Mutating an antibody Fv against a bacterial FecR domain-containing protein

Target sequence: MLKKIAIFILAPLTIQANVLFGEEFIGGLRNAKGTCSIERNGVDIPAQNGFKILQNDILKTGPNGSIGVIFKDNTRISMGPDSRIVMSRYVFEPDQNRFSFLAKIVKGSLSYISGSLGKLSPESVAVETPTATVGIRGTRFLLKIDNP

Starting heavy and light variable domains: VH: EVQLQESGPSLVKPSQTLSLTCSVTGDSIEFGMWSWIRKFPGNKLEYMGYIDSFGFTEYHPSLKSRISITRDTSKNQHYLQLSSVTTEDTATYYCANSDYDYWGEGTLVTVSA VL: DIVLTQSPATLSVTPGDSVSLSCRASQSVKSYLHWYQQKSHESPRLLIKYAKYLNSGIPSRFSGSGSGTDFTLSINSVETEDFGMYFCQQSYDEPYTFGGGTKLEIK

The two are predicted to dock like this:
């Protein structure tokens, strides 16, 4: 939908549907337990199973919380208690040979199970921690941030 | 090597519940999505539904009122129940993994009085 | 539901021929289109995933192409073990659906 809209007359009144490019859902929530929420555009949304995830959503769990996510390519992640993970980048466009998975773990724990994205393009999968970006090459990966 | 095997009755009477078991070896069903697919006489395939690694299920809308997919990770098995069957449910039933790389051998179930 | 229409229904060929099988979707499935082979008395076997990616262990004479609504499975120089049914399947939108199949048979 990126038409050559060099000039769209400011039509803020209603015409924003076509400029919401990038709101395509990347996956859905699964198995939300305990205190869980999604922060989107600065607003916390209570987590529930089946909720659609967008790029740049921030997934949050409290002390008794856990969340799973299944992405469109069947990549799976899960989060343990006291976790905060940003879905920074997700690209799964096999027809264009474009693949990218980047999750930023701010705190807590993340488990990763590869789907088609990681199987087709293992070099395109990474997790960013507070101190480093870690590439993932295996079919399963567990990461825990244990900084004070 | 991952292997899947369906088991259950080959003959079920109308109005009863069809119950099938998929036994998985060589991988843990805690990981991945596990699906049921059936093939009708005449070679028509129908996706029935799945259970994922978190226990979440999705079902074909036409079956949603009659279908249940569950699992027992300690036995490495997942199950299909289809209630209120009719002769239109006669088919070969398959279980498969999330990427459909692995299929069971299939089991023919006939619904007949 | 997204309807997948496969053509032809039956394709009769001699071993060594090259063939193409068509799958057309009622609406765009982007690249979420997969191809299966099913021989008599066997389970389906995944050949191609995401329109063009050859599954592990599948001979290179198989290939796939297409995007959106029109998809093709090609077999270069058919071998005797290739005869059987071929199905396409979409995983773009639930419920996932299969095409009606193409029977590849010996002439």
């Amino acid at each position: 939908m990126l038409k050559k809209i060099a000039i769209f007359i400011l039509a803020p009144l209603t015409i924003q549907a076509n400029v919401l490019f990038g709101e395509e859902f990347i996956g859905g929530l699964r198995n939300a337990k305990g205190t869980c929420s999604i922060e989107r555009n600065g607003v916390d949304i209570p987590a529930q199973n089946g909720f659609k995830i967008l790029q740049n959503d921030i997934l949050k769990t409290g002390p008794n919380g856990s969340i799973g996510v299944i992405f469109k390519d069947n990549t799976r992640i899960s989060m343990g208690p006291d976790s905060r993970i940003v879905m920074s980048r997700y690209v799964f466009e096999p027809d264009q040979n474009r693949f990218s998975f980047l999750a930023k773990i701010v705190k807590g724990s993340l488990s990763y199970i590869s789907g088609s994205l990681g199987k087709l393009s293992p070099e395109s999968v990474a997790v960013e921690t507070p101190t480093a970006t870690v590439g993932i090459r295996g079919t399963r990966f567990l990461l825990k941030i244990d900084n004070p | 090597e991952v292997q899947l095997q369906e088991s259950g009755p080959s003959l079920v009477k109308p109005s009863q519940t069809l119950s099938l078991t998929c036994s998985v070896t060589g991988d843990s069903i805690e990981f991945g999505m596990w699906s049921w697919i059936r093939k009708f006489p005449g070679n028509k395939l129908e996706y029935m539904g799945y259970i994922d690694s978190f226990g979440f299920t999705e079902y074909h809308p036409s079956l949603k009122s009659r279908i249940s997919i569950t699992r027992d990770t300690s036995k490495n098995q997942h199950y299909l129940q289809l209630s209120s069957v009719t002769t239109e449910d006669t088919a070969t039933y398959y279980c498969a993994n999330s990427d459909y790389d692995y299929w069971g051998e299939g089991t023919l179930v006939t619904v007949s009085a | 539901d997204i309807v997948l229409t496969q053509s032809p229904a039956t394709l009769s060929v001699t071993p060594g021929d090259s063939v193409s099988l068509s799958c057309r979707a009622s609406q765009s499935v982007k690249s979420y289109l997969h191809w299966y082979q099913q021989k008599s008395h066997e389970s389906p076997r995944l050949l191609i995933k995401y329109a063009k990616y050859l599954n592990s262990g599948i001979p290179s004479r198989f290939s796939g192409s297409g995007s959106g609504t029109d998809f093709t499975l090609s077999i270069n120089s058919v071998e005797t073990e290739d005869f059987g049914m071929y199905f396409c399947q979409q995983s773009y939108d639930e419920p996932y659906t299969f095409g009606g199949g193409t029977k590849l048979e010996i002439k």

The target site combines basic residues (Arg30, Arg76, Lys119, Arg140), nonpolar ones (Ile70, Phe92, Pro94, Phe99, Ile113, Leu120) and polar or acidic ones such as Asn74, Asp95 and Asn97. Binder residues are labelled heavy or light; all others are the target's. Numbering runs sequentially along each chain. Every structure and outcome here is predicted, and none rests on a measurement.

1. Q: Classify the predicted effect of heavy Ser98Asp + light Tyr53Lys on affinity: enhancing, neutral or detrimental? A: Detrimental, relative to the parent sequence (the best design so far). Heavy Asp98 turns a glancing contact with Arg76 into a salt bridge. In CDR-L2, however, light Lys53 loses the tyrosine's packing against Pro94 and Phe99 and its hydrogen bond to the Pro94 backbone. These losses may outweigh the gain, though the mutations are not separated.

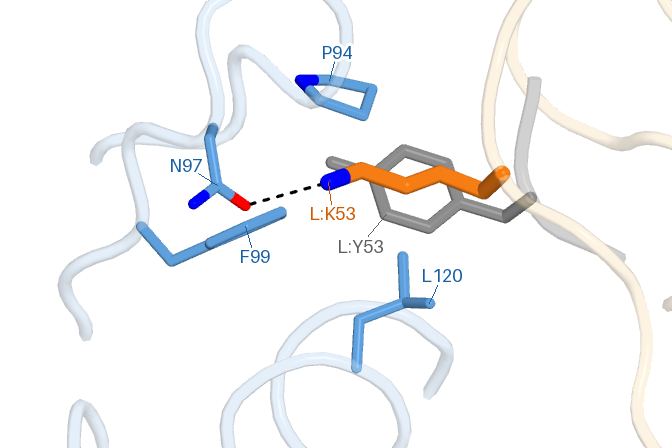
Light Tyr53Lys, with the old side chain gray, the new one orange, and target Pro94, Asn97, Phe99 and Leu120 blue. In every panel, a dashed line is a polar contact in that particular model; only those that persist from model to model count as bonds in the text.

2. Q: Would heavy Asp52Glu + heavy Phe56Glu bind any differently from the parent sequence? A: Yes, it is predicted to bind more weakly. In the parent's CDR-H2, heavy Asp52 forms a salt bridge with Arg30, and heavy Phe56 lies against the same arginine. The variant cannot be placed reliably, so it is only an inference that glutamates are poor substitutes for a short acid and a ring.

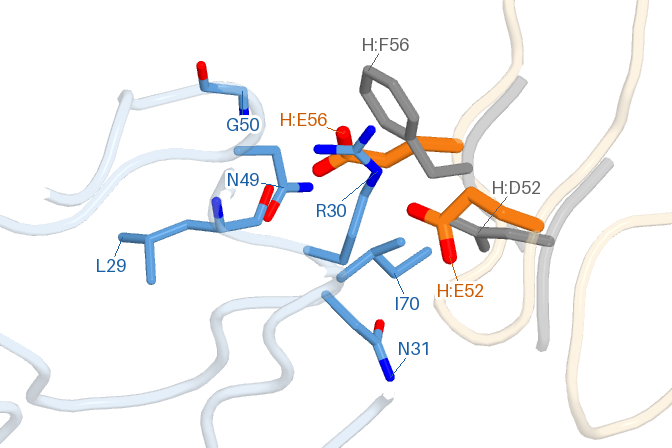
Heavy Asp52Glu + heavy Phe56Glu, overlaid on the parent's pose near target Arg30, Asn31, Asn49 and Ile70.

3. Q: Does light Tyr53Phe disrupt association with the target? A: No, modelled association is essentially unaffected, and the parent sequence stays. The hydrogen bonds to Pro94 and Asn97 disappear, as does the Phe99 contact, but the ring still meets Pro94 and Leu120. The hydroxyl seems dispensable, although new contacts from light Lys52 and light Ser67 to Asp95 may compensate.

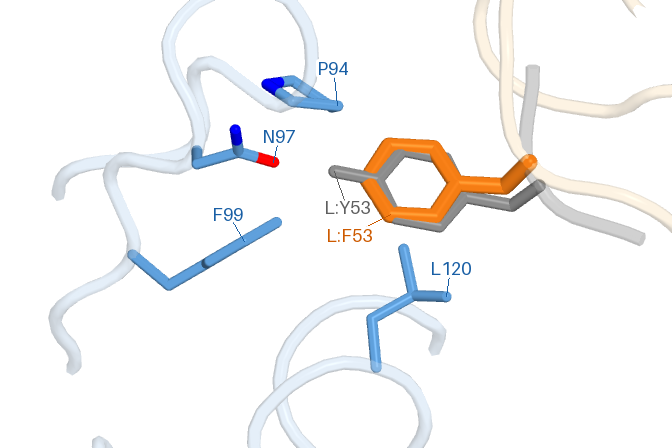
Light Tyr53Phe beside target Pro94, Asn97, Phe99 and Leu120.

4. Q: Categorise heavy Ser53Thr + heavy Asp99Gly: affinity-enhancing, affinity-reducing or affinity-neutral. A: Strongly affinity-reducing, by prediction. In the parent, heavy Ser53 only grazes Arg76, while heavy Asp99 in CDR-H3 pairs with Lys119. Glycine removes that charge and may loosen the loop, but the variant has no dependable structure and either mutation could contribute.

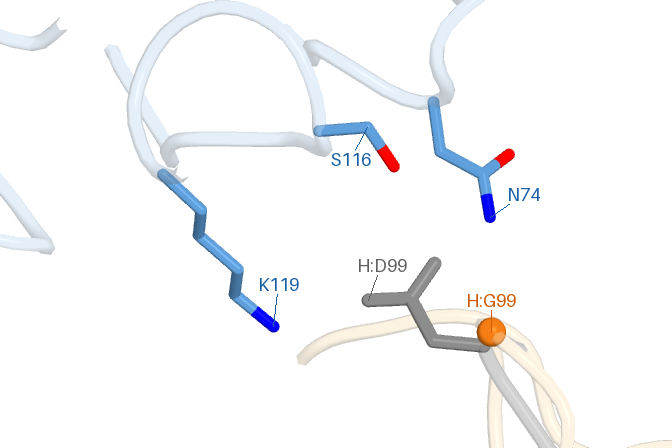
Heavy Asp99Gly with target Asn74, Ser116 and Lys119.

5. Q: Is it true, as my colleague thinks, that light Ser31Val + light Tyr50Arg binds more poorly than the parent sequence? A: Yes, predicted binding is far poorer. In the parent, light Ser31 touches Asp95, and light Tyr50 rests against Phe92, Pro94 and Ser116. The variant's placement is uncertain. Arginine may suit that largely nonpolar patch badly, and valine may crowd Asp95.

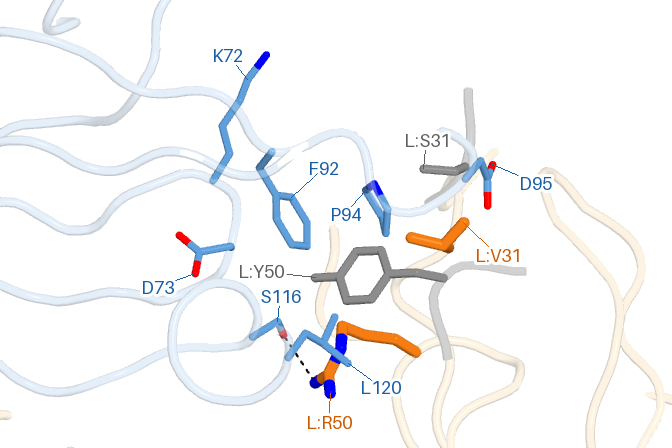
Light Ser31Val + light Tyr50Arg among target Phe92, Pro94, Asp95 and Ser116.

6. Q: Is the computed effect of heavy Phe54Tyr + light Tyr53Val on affinity enhancing, neutral or detrimental? A: Detrimental. Heavy Tyr54 in CDR-H2 gains hydrogen bonds to Arg76, Ser78 and the Ile77 backbone but leaves Ile70. Light Val53 keeps only its packing against Pro94. Together with steps 1 and 3, this suggests that light position 53 prefers a ring, though the heavy mutation may also cost something.

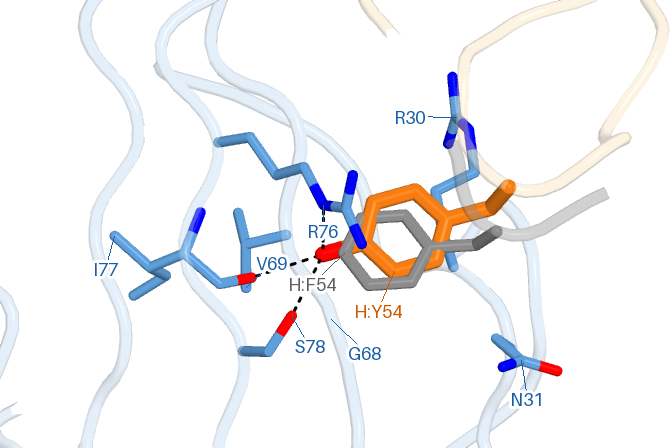
Heavy Phe54Tyr near target Arg30, Arg76, Ile77 and Ser78.

7. Q: Does heavy Phe31Tyr + heavy Tyr50Asn disrupt association? A: No, association is predicted to improve, and this becomes the parent sequence. Heavy Tyr31 in CDR-H1 preserves the ring's contacts with Ile113 and Arg140, and its backbone now hydrogen-bonds to Arg76. Heavy Asn50 in CDR-H2 gives up a marginal contact with Arg30, while heavy Phe56 newly reaches Asn31. The loops may settle better, but neither mutation can be credited alone.

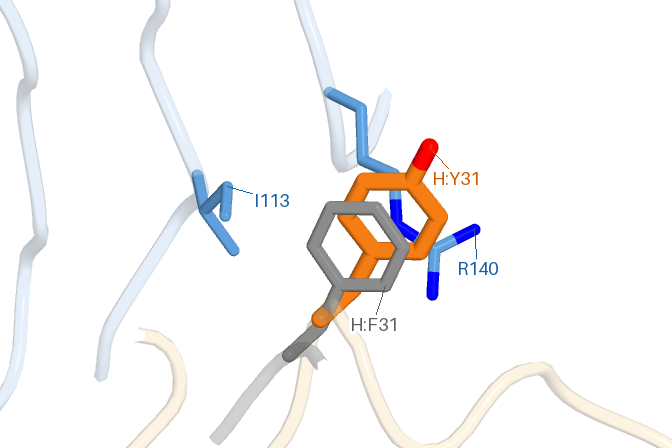
Heavy Phe31Tyr beside target Ile113 and Arg140.

8. Q: Categorise light Glu94Ala: affinity-enhancing, affinity-reducing or affinity-neutral. A: Affinity-enhancing in the model, so it joins the parent sequence. Neither side chain at this CDR-L3 position makes a lasting contact with the target, so the contacts do not explain the gain.

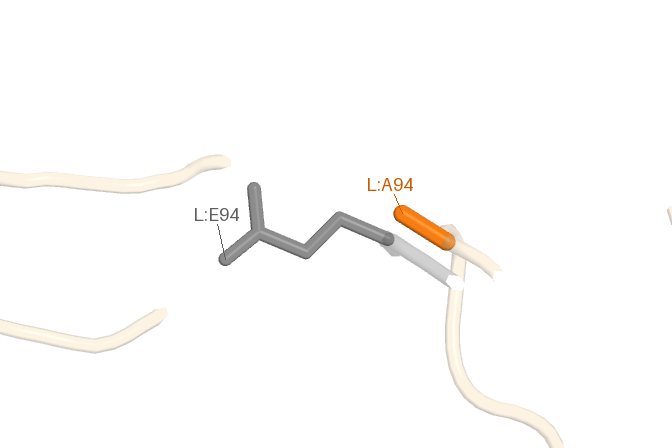
Light Glu94Ala, with no target residue near enough to draw.

9. Q: My colleague expects light Ser31Met to bind more poorly than the parent sequence. Do you agree? A: Yes, computed binding is much weaker. Methionine in CDR-L1 keeps the serine's contact with Asp95 and adds Pro94, but light Ser67 loses its hydrogen bond to Asp95. As step 5 also suggests, there may be little room for a larger nonpolar residue here.

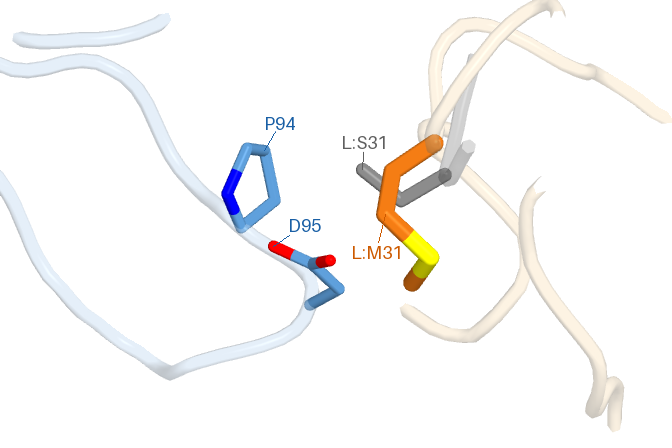
Light Ser31Met next to target Pro94 and Asp95.

10. Q: Would light Tyr32Val change how strongly the antibody binds? A: Yes, it is expected to bind far more weakly. In the parent, this CDR-L1 tyrosine lies against Phe92. No reliable pose emerges for the variant, but a short, branched valine probably cannot replace the contact between two aromatic rings.

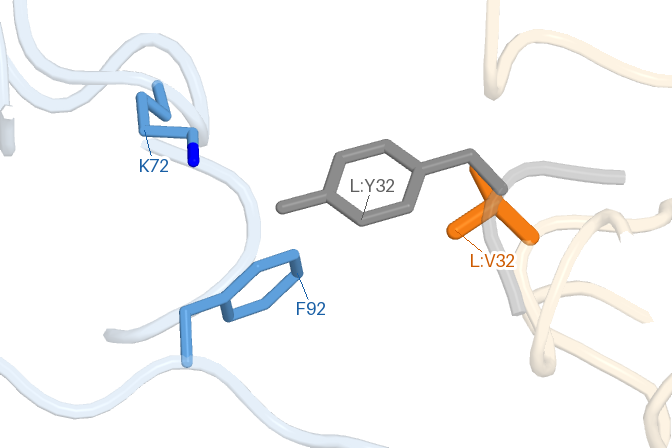
Light Tyr32Val with target Lys72 and Phe92.

11. Q: Does heavy Gly32Asp disrupt association? A: No, predicted association is about the same, and the mutation is not kept. Where glycine in CDR-H1 only brushes Arg76, aspartate forms a salt bridge, and heavy Ser98 gains a hydrogen bond to Asn74. The cost of stripping water from the charges may cancel these gains.

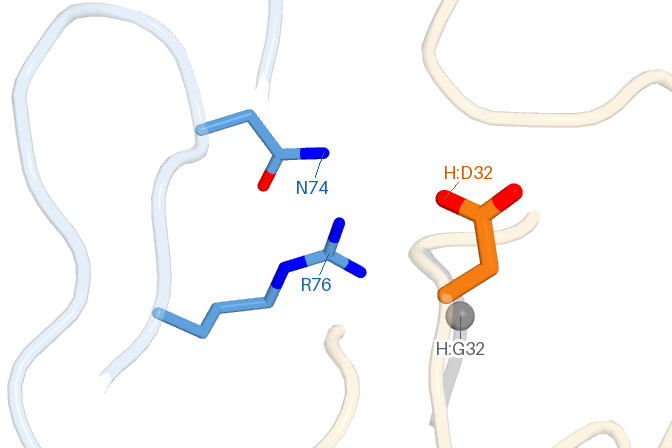
Heavy Gly32Asp near target Asn74 and Arg76.

12. Q: Is heavy Asp99Trp affinity-enhancing, affinity-reducing or affinity-neutral? A: Affinity-reducing, as modelled. In the current parent, heavy Asp99 only skims Asn74 and Lys119. Tryptophan presses against Gly115 and Lys119, but the backbone hydrogen bond from heavy Tyr31 to Arg76 is lost. Added bulk or the missing negative charge may be responsible.

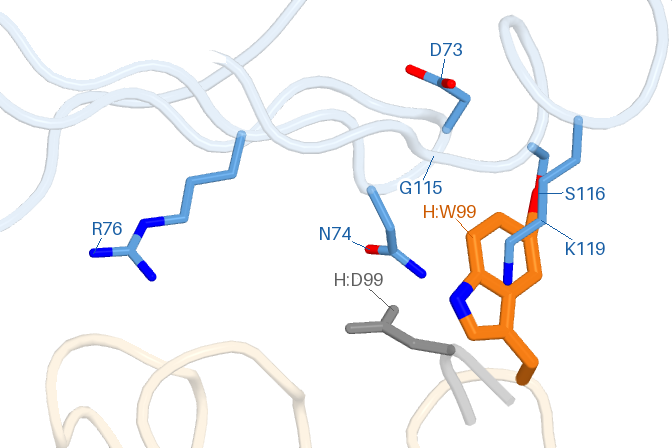
Heavy Asp99Trp among target Asn74, Arg76, Gly115 and Lys119.

13. Q: A colleague thinks heavy Met33Gln + heavy Phe54Tyr binds more poorly than the parent sequence. What is your opinion? A: The prediction agrees with your colleague. Heavy Gln33 in CDR-H1 replaces packing against Asn74 with a hydrogen bond. Heavy Tyr54 bonds to the Ile77 backbone but loses contact with Arg76. This surface may prefer nonpolar partners, although heavy Phe54Tyr is not isolated here or in step 6.

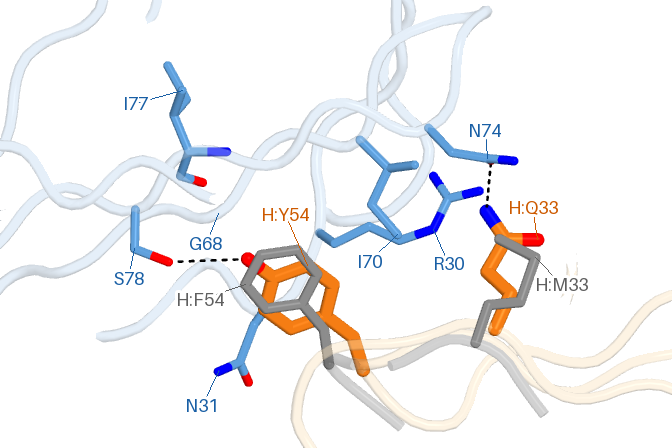
Heavy Met33Gln + heavy Phe54Tyr with target Arg30, Ile70, Asn74 and Ile77.

14. Q: Classify the predicted effect of heavy Asp99Glu on affinity: enhancing, neutral or detrimental? A: Neutral, so the parent sequence stands. The pose shifts, and glutamate makes only faint contact with Asn74, Arg76 and Lys119. Set beside the glycine and tryptophan variants, this suggests that charge matters more here than the acid's exact length.

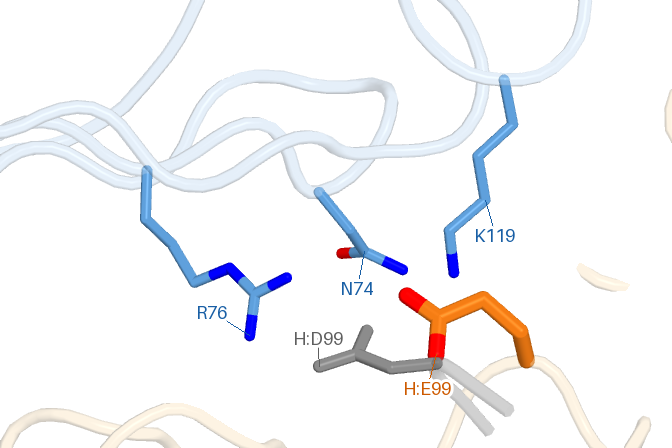
Heavy Asp99Glu beside target Asn74, Arg76 and Lys119.

15. Q: Does heavy Tyr100Asp disrupt association? A: No, computed association is promoted, and the mutation is carried forward. This CDR-H3 tyrosine has no persistent target contact, whereas aspartate forms a salt bridge with Lys119, the likely source of the gain. Elsewhere, heavy Met33 takes over the Ile70 contact from heavy Asp52 and heavy Phe54, and light Ser67 loses its hydrogen bond to Asp95. Losing that bond is therefore unlikely to explain step 9 by itself.

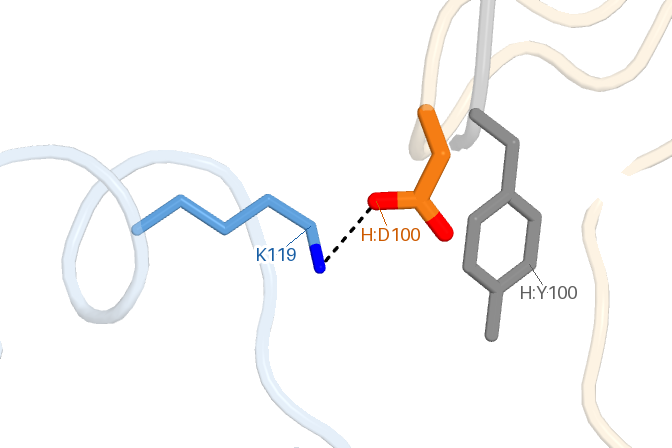
Heavy Tyr100Asp with target Lys119.

16. Q: Categorise heavy Phe56Tyr: affinity-enhancing, affinity-reducing or affinity-neutral. A: Affinity-neutral by prediction, and it is not adopted. Either ring sits against Arg30, Asn31 and Asn49. Tyrosine adds hydrogen bonds to Asn49 and the Asn31 backbone, which may merely replace bonds to water.

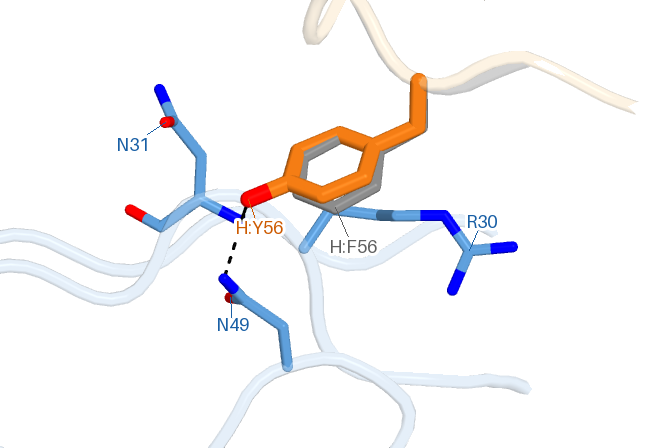
Heavy Phe56Tyr near target Arg30, Asn31 and Asn49.

The best design comes from step 15 and carries heavy Phe31Tyr + heavy Tyr50Asn + heavy Tyr100Asp + light Glu94Ala. It is predicted to bind far better than the starting antibody, with a confidently modelled interface.

Final sequences: VH: EVQLQESGPSLVKPSQTLSLTCSVTGDSIEYGMWSWIRKFPGNKLEYMGNIDSFGFTEYHPSLKSRISITRDTSKNQHYLQLSSVTTEDTATYYCANSDDDYWGEGTLVTVSA VL: DIVLTQSPATLSVTPGDSVSLSCRASQSVKSYLHWYQQKSHESPRLLIKYAKYLNSGIPSRFSGSGSGTDFTLSINSVETEDFGMYFCQQSYDAPYTFGGGTKLEIK

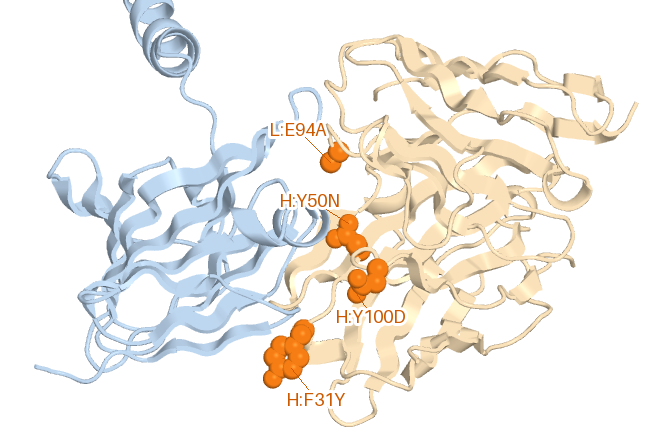
The whole final complex, with the target pale blue, the binder pale orange and the mutated side chains as orange spheres.

The predictions favor acids facing the target's basic residues: heavy Asp100 at Lys119, heavy Asp52 at Arg30, and an acid at heavy position 99, which pairs with Arg76 in the final complex. Salt bridges from heavy Asp27 to Arg140 and light Lys30 to Glu24 also appear, though no step tests them.

They also favor aromatic rings at light positions 32, 50 and 53, covering Phe92, Pro94 and Leu120, at heavy 54 and 56 around Arg30, and at heavy 31 against Ile113 and Arg140. Heavy Tyr31 and heavy Asn50 are supported as a pair. Light position 31 does best as serine, and light 94 does better as alanine than as glutamate.

The predictions argue against replacing those rings with charged or short side chains, or adding nonpolar bulk at light 31 or heavy 99. An extra hydrogen bond or salt bridge does not by itself guarantee stronger predicted binding.